Reading a methionine-rich groove: stepwise changes to a minibinder for a bacterial nucleotidyl transferase domain

The most distinctive residue of this site is a methionine on a helix of the target. It sits at the centre of a greasy patch, with two more methionines close by, a tyrosine to one side, and charged residues around the rim. The target is a polymerase nucleotidyl transferase domain-containing protein from Bacteria, a family whose members transfer nucleotides onto other molecules. The binder is a small protein of 69 residues. The structures and the changes in binding described here are all computed by a model; none has been measured.

Target sequence: MSIADIKNKLRPLFEAYGIIYAGVFGSVSRGEDLPDSDVDILVRLGKPMGMFSYMRLVHAIEDLLGRRVDMVTEKGLSKFVRPYVMPELKTIYERVMDVPILKTHLIKLNKISLTTK

Starting binder sequence: RRYREKELLRLMFNYASSKVGDEIVDAYFEPLDDGTYILYVRDAKGNRYRFAFEQSDDPDDFKFISEEQ

Modelled complex:
């Protein structure tokens, strides 16, 4: 399973659920995964996340990839595991709102959008 | 598995449900930098609750810290 395939399939889901960063780690990131290996995904949340939205996101990713998914928030990653995860993390999604001119306008729109989620 | 945040969130939700009764209508979680989770809960009567949990050194466990209404 290629990182490029994962990126293309999952971008709309991460955007819809307000995820600001996602990366793969573990066997998929190292190119050592078997066909039935779990896919390990680390995410950053832009705001507090609905409990049921979190579960729906995991299930939706599993459905799109045809693989079991272990998803973890970056802040929920234990301090004992973090040094092993972060060095192999490969970005599959990052919200593109850091362009200075667009950033100002998008910040206003994001405030409106976040209040309707 | 060491990355079982989904299972920990279920346990935290079940704990909160036992404290506010069976009528939770909304729940959000926020992980913090120090390994704390904040669970925001609203019941059917409109009461709002804030639970704090700490992930222990055992990745399969948590500790309840506090509740605030």
């Amino acid at each position: 399973m290629s990182i490029a395939d994962i990126k293309n399939k999952l971008r709309p889901l991460f955007e819809a659920y307000g995820i600001i960063y996602a990366g793969v780690f573990g066997s998929v990131s190292r190119g050592e995964d078997l066909p039935d290996s779990d896919v390990d995904i680390l995410v950053r949340l832009g705001k507090p996340m609905g409990m049921f939205s979190y579960m729906r996101l995991v299930h939706a990713i599993e459905d799109l990839l045809g693989r079991r998914v272990d998803m973890v928030t970056e802040k929920g990653l234990s301090k004992f595991v973090r040094p092993y995860v972060m060095p192999e993390l490969k970005t599959i999604y990052e919200r593109v709102m850091d362009v200075p001119i667009l950033k100002t306008h998008l910040i206003k729109l994001n405030k409106i959008s976040l209040t309707t989620k | 598995r060491r990355y079982r945040e989904k299972e920990l969130l279920r346990l935290m939700f079940n704990y909160a449900s036992s404290k506010v009764g069976d009528e939770i209508v909304d729940a959000y979680f926020e992980p913090l930098d120090d390994g704390t989770y904040i669970l925001y809960v609203r019941d059917a009567k409109g009461n709002r609750y804030r639970f704090a949990f700490e992930q222990s050194d055992d990745p399969d466990d948590f500790k309840f810290i506090s509740e605030e209404q």

The central methionine is the target's Met51. In the starting model, the binder covers it with Leu9 from its first helix, Ala27 and Phe29 from its first strand, and Leu39 from its second. Around this core, the binder's Glu5 hydrogen-bonds to the target's Tyr54 and Thr73, Tyr3 fills a pocket lined by Phe25, Leu77, Val81 and Val85, and Asp33 forms a salt bridge with Lys75. Each step below mutates the best design so far, called the parent, and is compared with it.

The first step makes the mutation Phe29Gly, in the binder's first strand. It ranks far worse, and the parent stays. Phe29 lies against the target's Leu45, Met49, Met51, Tyr54 and Thr73, and its backbone pairs with that of Met49. The model finds no reliable placement for the mutant. Glycine has no side chain to offer this greasy surface, which probably explains the loss.

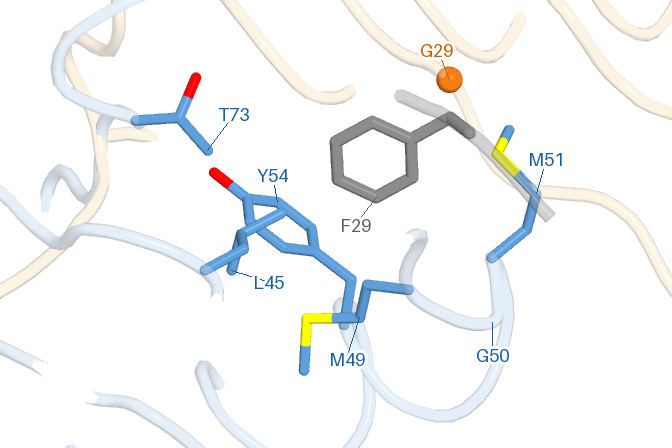
Phe29Gly, with the old side chain in gray, the new residue in orange and the target's Leu45, Met49, Met51, Tyr54 and Thr73 among the residues in blue, the mutant laid onto the parent's pose. Dashes in these pictures mark polar contacts in a single prediction; the text goes by what most predictions agree on, which may be fewer bonds.

The next step joins two mutations, Phe13Val/Ala27Leu. Predicted binding is greatly reduced, so the parent is kept. In the parent, Phe13 on the first helix touches the target's Phe52, while Ala27 on the first strand lies close to Met51 and shares a backbone hydrogen bond with it. The mutant's position is uncertain. Valine offers less surface than phenylalanine and leucine needs more room than alanine, so either change could be to blame; the pair cannot say which.

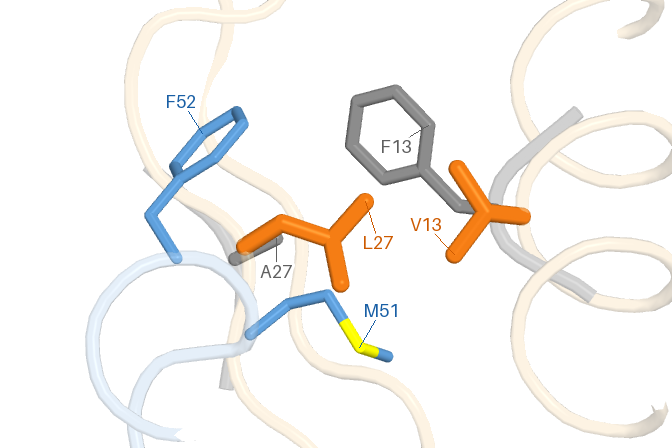
Phe13Val and Ala27Leu beside the target's Met51 and Phe52.

The third step combines Arg1Val/Tyr28Trp. The predicted effect is close to nil, and the parent does not change. Arg1, in the loop at the binder's start, has no steady contact, and valine there only grazes the target's Asp40 and Asp70. Tyr28, on the first strand, touches Pro48, Met49 and Gly50; tryptophan keeps the last two but not Pro48. One large aromatic ring replaces another, which may be why little changes.

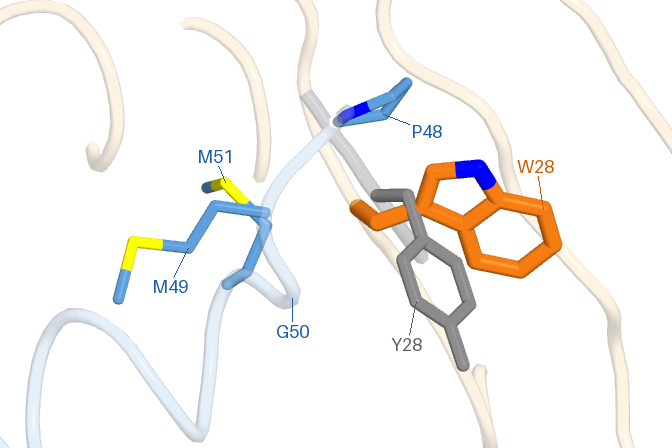
Tyr28Trp beside the target's Pro48, Met49, Gly50 and Met51.

Now come Glu30Val/Asp33Phe, at the end of the first strand and in the loop after it. Together they are predicted to be very harmful, and the parent remains. Glu30 rests on the target's Pro48, and Asp33 holds its salt bridge with Lys75. No dependable pose emerges for the mutant. Both mutations remove a negative charge, and losing the one opposite Lys75 is a plausible cost, but the two effects cannot be separated here.

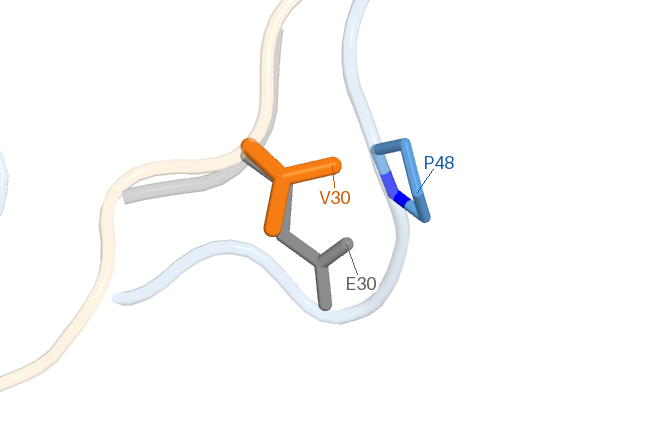
Glu30Val beside the target's Pro48.

The following step pairs Arg1Glu/Glu5Lys. It ranks far worse than the parent, which stays in place. Arg1 again has no steady contact to lose. Glu5, on the first helix, hydrogen-bonds to Tyr54 and Thr73, including the backbone of Thr73, and also lies against Val72. The model cannot settle where the mutant sits. Reversing the charge at position 5 probably disrupts this network, though Arg1Glu, which puts a negative charge near the target's acidic residues, may contribute.

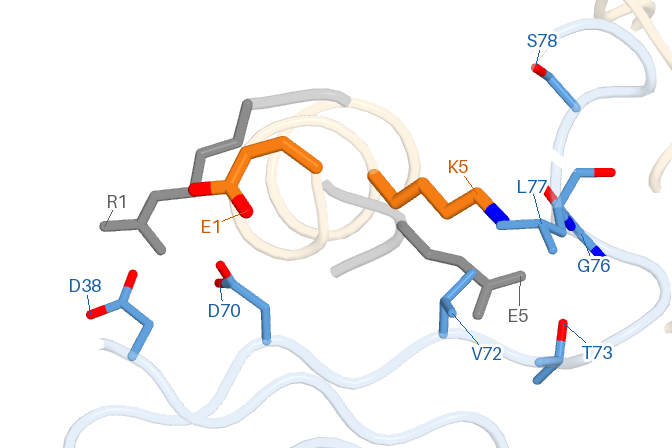
Arg1Glu and Glu5Lys near the target's Asp38, Asp70, Val72 and Thr73, with the mutant laid onto the parent's pose.

Tyr37Glu is tested next, on the binder's second strand. It is expected to hurt badly, and the parent is retained. Tyr37 makes only a light contact with the target's Gly76, and the mutant has no trustworthy pose. So slight a contact does not account for so large a loss. Replacing an aromatic ring with a charged group may also disturb the binder itself.

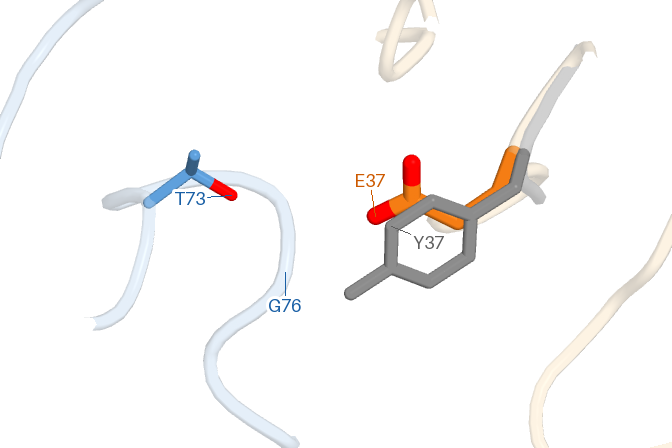
Tyr37Glu near the target's Thr73 and Gly76, with the mutant laid onto the parent's pose.

Another pair follows, Arg1Leu/Pro31Arg. Its predicted effect is strongly negative, and the parent is unchanged. Pro31, at the end of the first strand, touches the target's Thr73 and Lys75, whereas Arg1 has no steady contact. The pose of the mutant is unclear. Arginine at position 31 would bring a positive charge towards the positive Lys75, a likely source of trouble, although the pairing leaves this unproven.

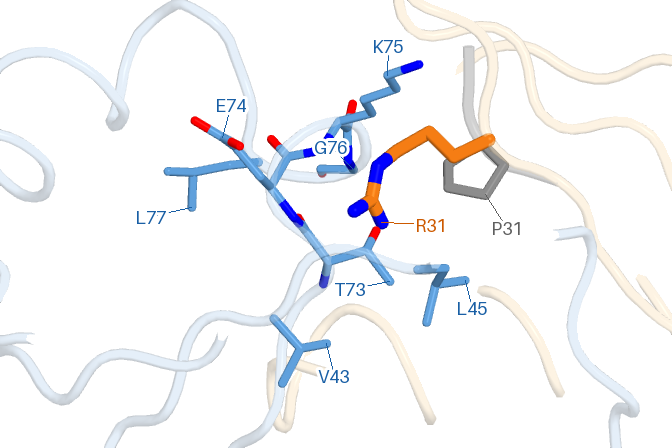
Pro31Arg near the target's Thr73, Glu74, Lys75 and Gly76, with the mutant laid onto the parent's pose.

Position 30 returns, this time alone, as Glu30Ala. It ranks worse, though not by the widest margin, and the parent holds. Glu30 touches the target's Pro48; the mutant's contacts cannot be read with confidence. Alanine is smaller and uncharged, so it probably covers Pro48 less well.

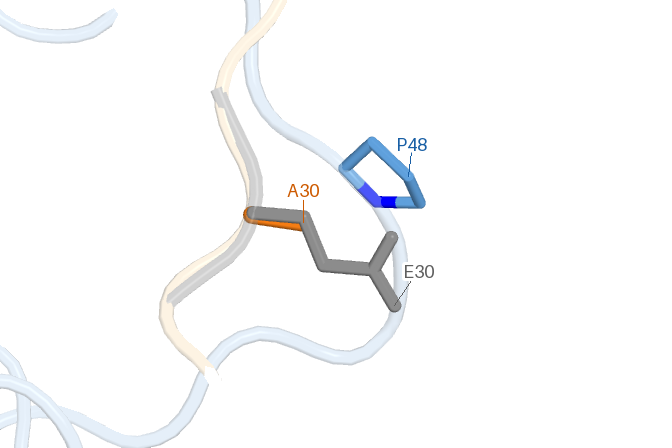
Glu30Ala beside the target's Pro48, with the mutant laid onto the parent's pose.

Two mutations on the first helix come next, Lys6Pro/Asn14Asp. They rank better, and the double mutant becomes the new parent. Proline at position 6 keeps the contact that lysine made with the target's Met55, while position 14 touches nothing steadily before or after. Elsewhere, Tyr3 loses its contact with Val81 and Asp57 its contact with Phe80. These contacts do not explain the gain, and nothing shows which mutation brings it.

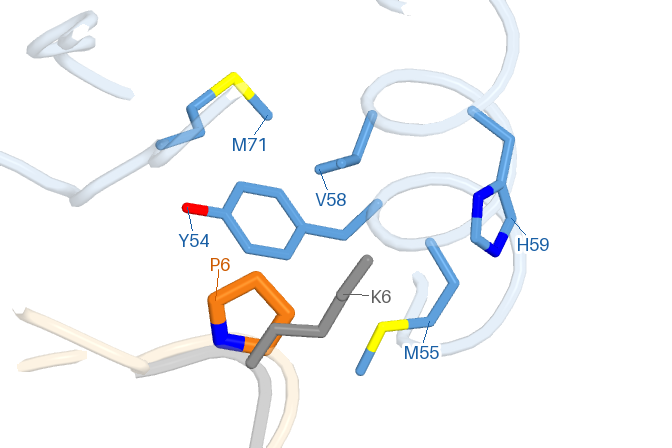
Lys6Pro near the target's Tyr54, Met55, Val58 and Met71.

Starting from that parent, the next step makes Arg1Met. Predicted binding is essentially unchanged, and the mutation is not carried forward. Neither side chain makes a steady contact with the target, which fits the flat result.

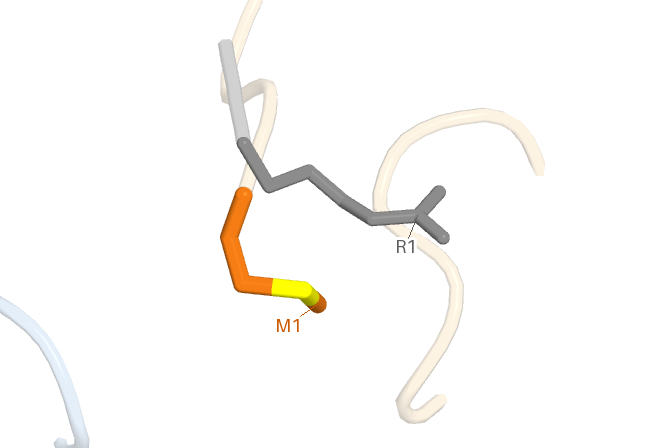
Arg1Met at the start of the binder, with no target residue close enough to be drawn.

Tyr37Phe revisits the second strand. It ranks worse, so the parent stays. The tyrosine lightly touches the target's Thr73 and Gly76; phenylalanine sits more firmly against Gly76 but no longer reaches Thr73. The ring is kept and only the polar hydroxyl goes, which suggests that the hydroxyl matters here.

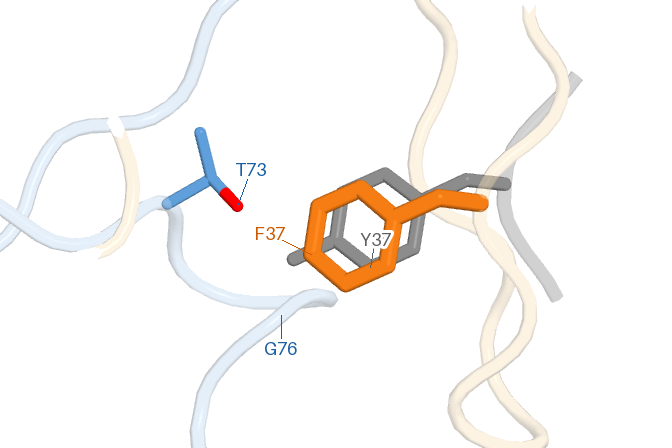
Tyr37Phe near the target's Thr73 and Gly76.

The next mutation, Phe13Asp, is on the first helix. It is predicted to be severely harmful, and the parent is kept. Phe13 lies against the target's Phe52, and the mutant has no reliable placement. A charged, smaller side chain is a poor partner for an aromatic ring, a likely reason for the loss.

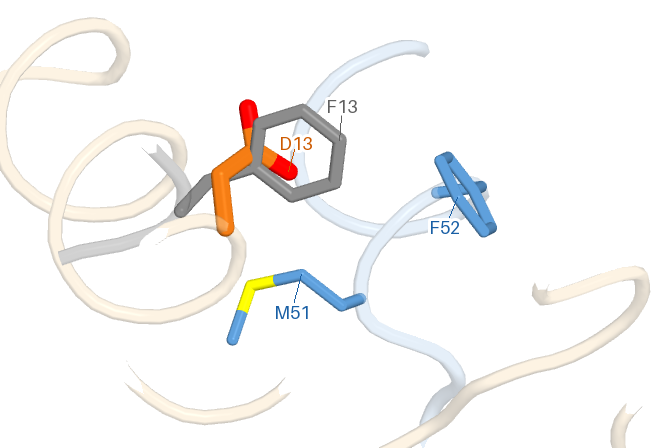
Phe13Asp beside the target's Met51 and Phe52.

Arg10His/Arg48Ala change the first helix and the third strand together. The pair ranks worse, and the parent is unaltered. Arg10 lightly touches the target's Met51 and Met55, while histidine reaches only Met55. Position 48 makes no steady contact either way, and Phe13 gains a contact with Met51. Histidine's shorter reach may cost something, but the evidence is thin and the mutations are not separated.

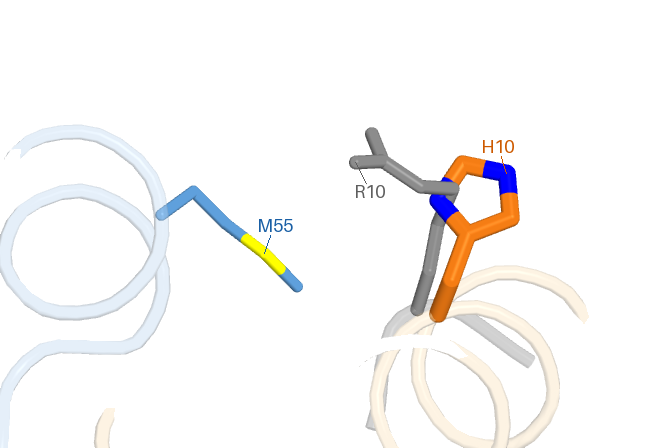
Arg10His beside the target's Met55.

Glu67Ile lies on the binder's fourth strand. It ranks better and is carried forward into a new parent. Neither glutamate nor isoleucine has a steady contact with the target, so the interface does not explain the improvement.

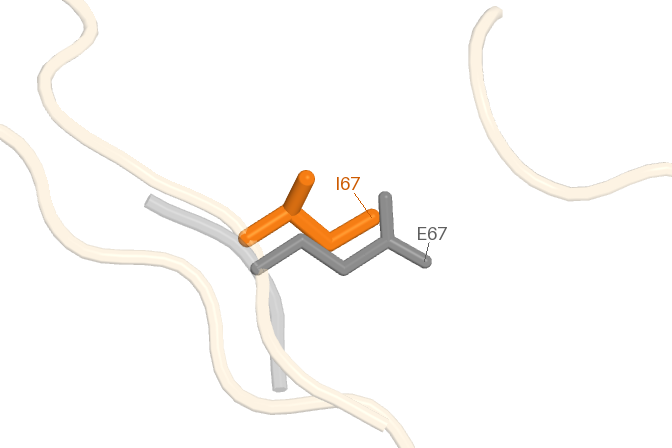
Glu67Ile on the fourth strand, with no target residue close enough to be drawn.

With that parent, the next step makes Arg2Leu in the opening loop. The predicted effect is negligible, and the parent stays as it is. Arginine brushes the target's Asp70, while leucine lies against Val81 instead. One modest contact replaces another, which may be why the two balance.

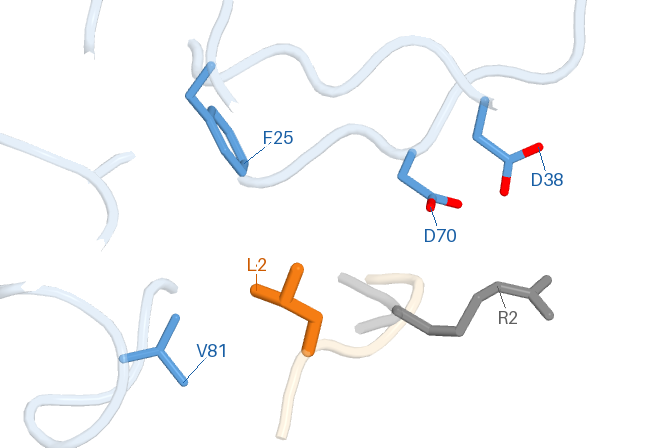
Arg2Leu near the target's Phe25, Asp38, Asp70 and Val81.

Tyr3Glu/Phe29Lys change two aromatic residues at once. They rank far worse, and the parent is kept. Tyr3 fills a pocket formed by the target's Phe25, Val72, Leu77 and Val81, and Phe29 covers the methionine core. The mutant has no settled pose. Charged groups are unlikely to suit either greasy surface, but their separate costs are unknown.

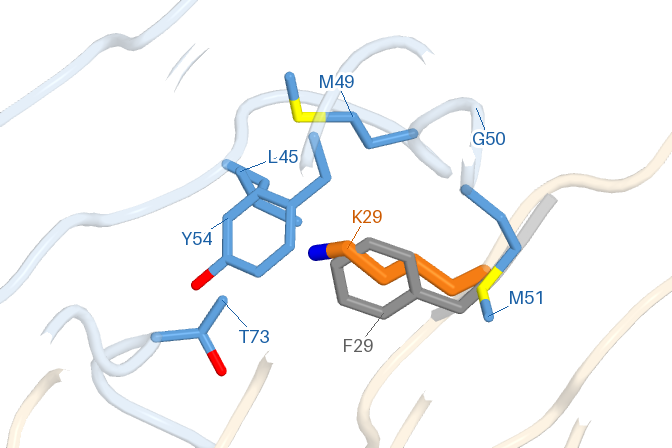
Phe29Lys near the target's Leu45, Met49, Met51 and Tyr54, with the mutant laid onto the parent's pose.

A similar pair, Tyr3Lys/Tyr28Lys, comes next. Predicted binding falls sharply, and the parent does not change. Tyr3 occupies the same pocket as before, and Tyr28 lies on Pro48, Met49 and Gly50. Again the model gives no firm placement. Two lysines for two aromatic rings probably lose greasy contact, with the blame still shared.

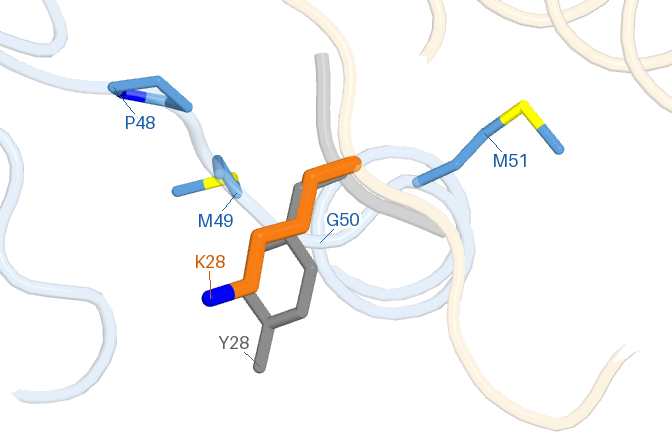
Tyr28Lys beside the target's Pro48, Met49, Gly50 and Met51.

Asp33Phe/Gln55Arg change a loop and the third strand. The pair ranks better and becomes the parent. Asp33 touches the target's Lys75; phenylalanine keeps that contact and adds Arg82. At position 55, the side chain hydrogen-bonds to the backbone of Gly76 both before and after. Tyr3 also gains contact with Asp70, and the backbones of Tyr3 and Arg4 now hydrogen-bond to it. The larger ring's extra contact may help, but neither mutation can be credited alone.

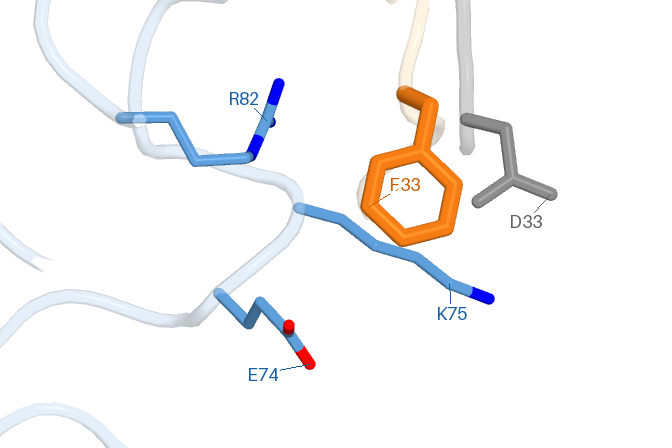
Asp33Phe near the target's Glu74, Lys75 and Arg82.

The best design therefore carries Lys6Pro, Asn14Asp, Asp33Phe, Gln55Arg and Glu67Ile. It ranks far better than the starting binder, and its modelled interface is a confident one.

Final binder sequence: RRYREPELLRLMFDYASSKVGDEIVDAYFEPLFDGTYILYVRDAKGNRYRFAFERSDDPDDFKFISIEQ

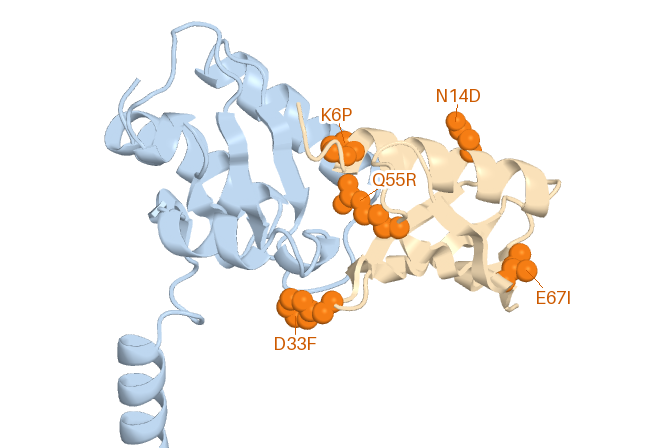
The whole final complex, with the target in pale blue, the binder in pale orange and the side chains that differ from the start as orange spheres.

What this target wants, as far as the predictions go, is a greasy centre with polar contacts placed precisely around it. The clearest demand is at binder position 29, where the predictions favor a large aromatic side chain over Met49, Met51 and Tyr54: glycine alone is very costly, and lysine fails in a pair. Position 13 favors phenylalanine against Phe52 and rejects aspartate; valine is in doubt, having failed only alongside another mutation. Position 28 accepts tyrosine or tryptophan, while lysine there, and either charge at position 3, appear only in failed pairs and are best avoided.

Around the rim, the predictions favor keeping Glu30 by Pro48 and Tyr37 near Thr73 and Gly76, since even modest single changes rank worse. Glu5 makes the richest set of hydrogen bonds and is worth keeping, although its reversal was tested only together with Arg1Glu. Pro31 likewise looks better left alone than turned into arginine beside Lys75. Position 33 depends on its company: phenylalanine fails with Glu30Val but succeeds with Gln55Arg in a later parent, so the aromatic ring is not harmful in itself. Positions 1 and 2 are more forgiving, as Arg1Met and Arg2Leu change almost nothing. Finally, the gains with Lys6Pro/Asn14Asp and with Glu67Ile are a reminder that a mutation can improve a predicted design without any visible new contact with the target.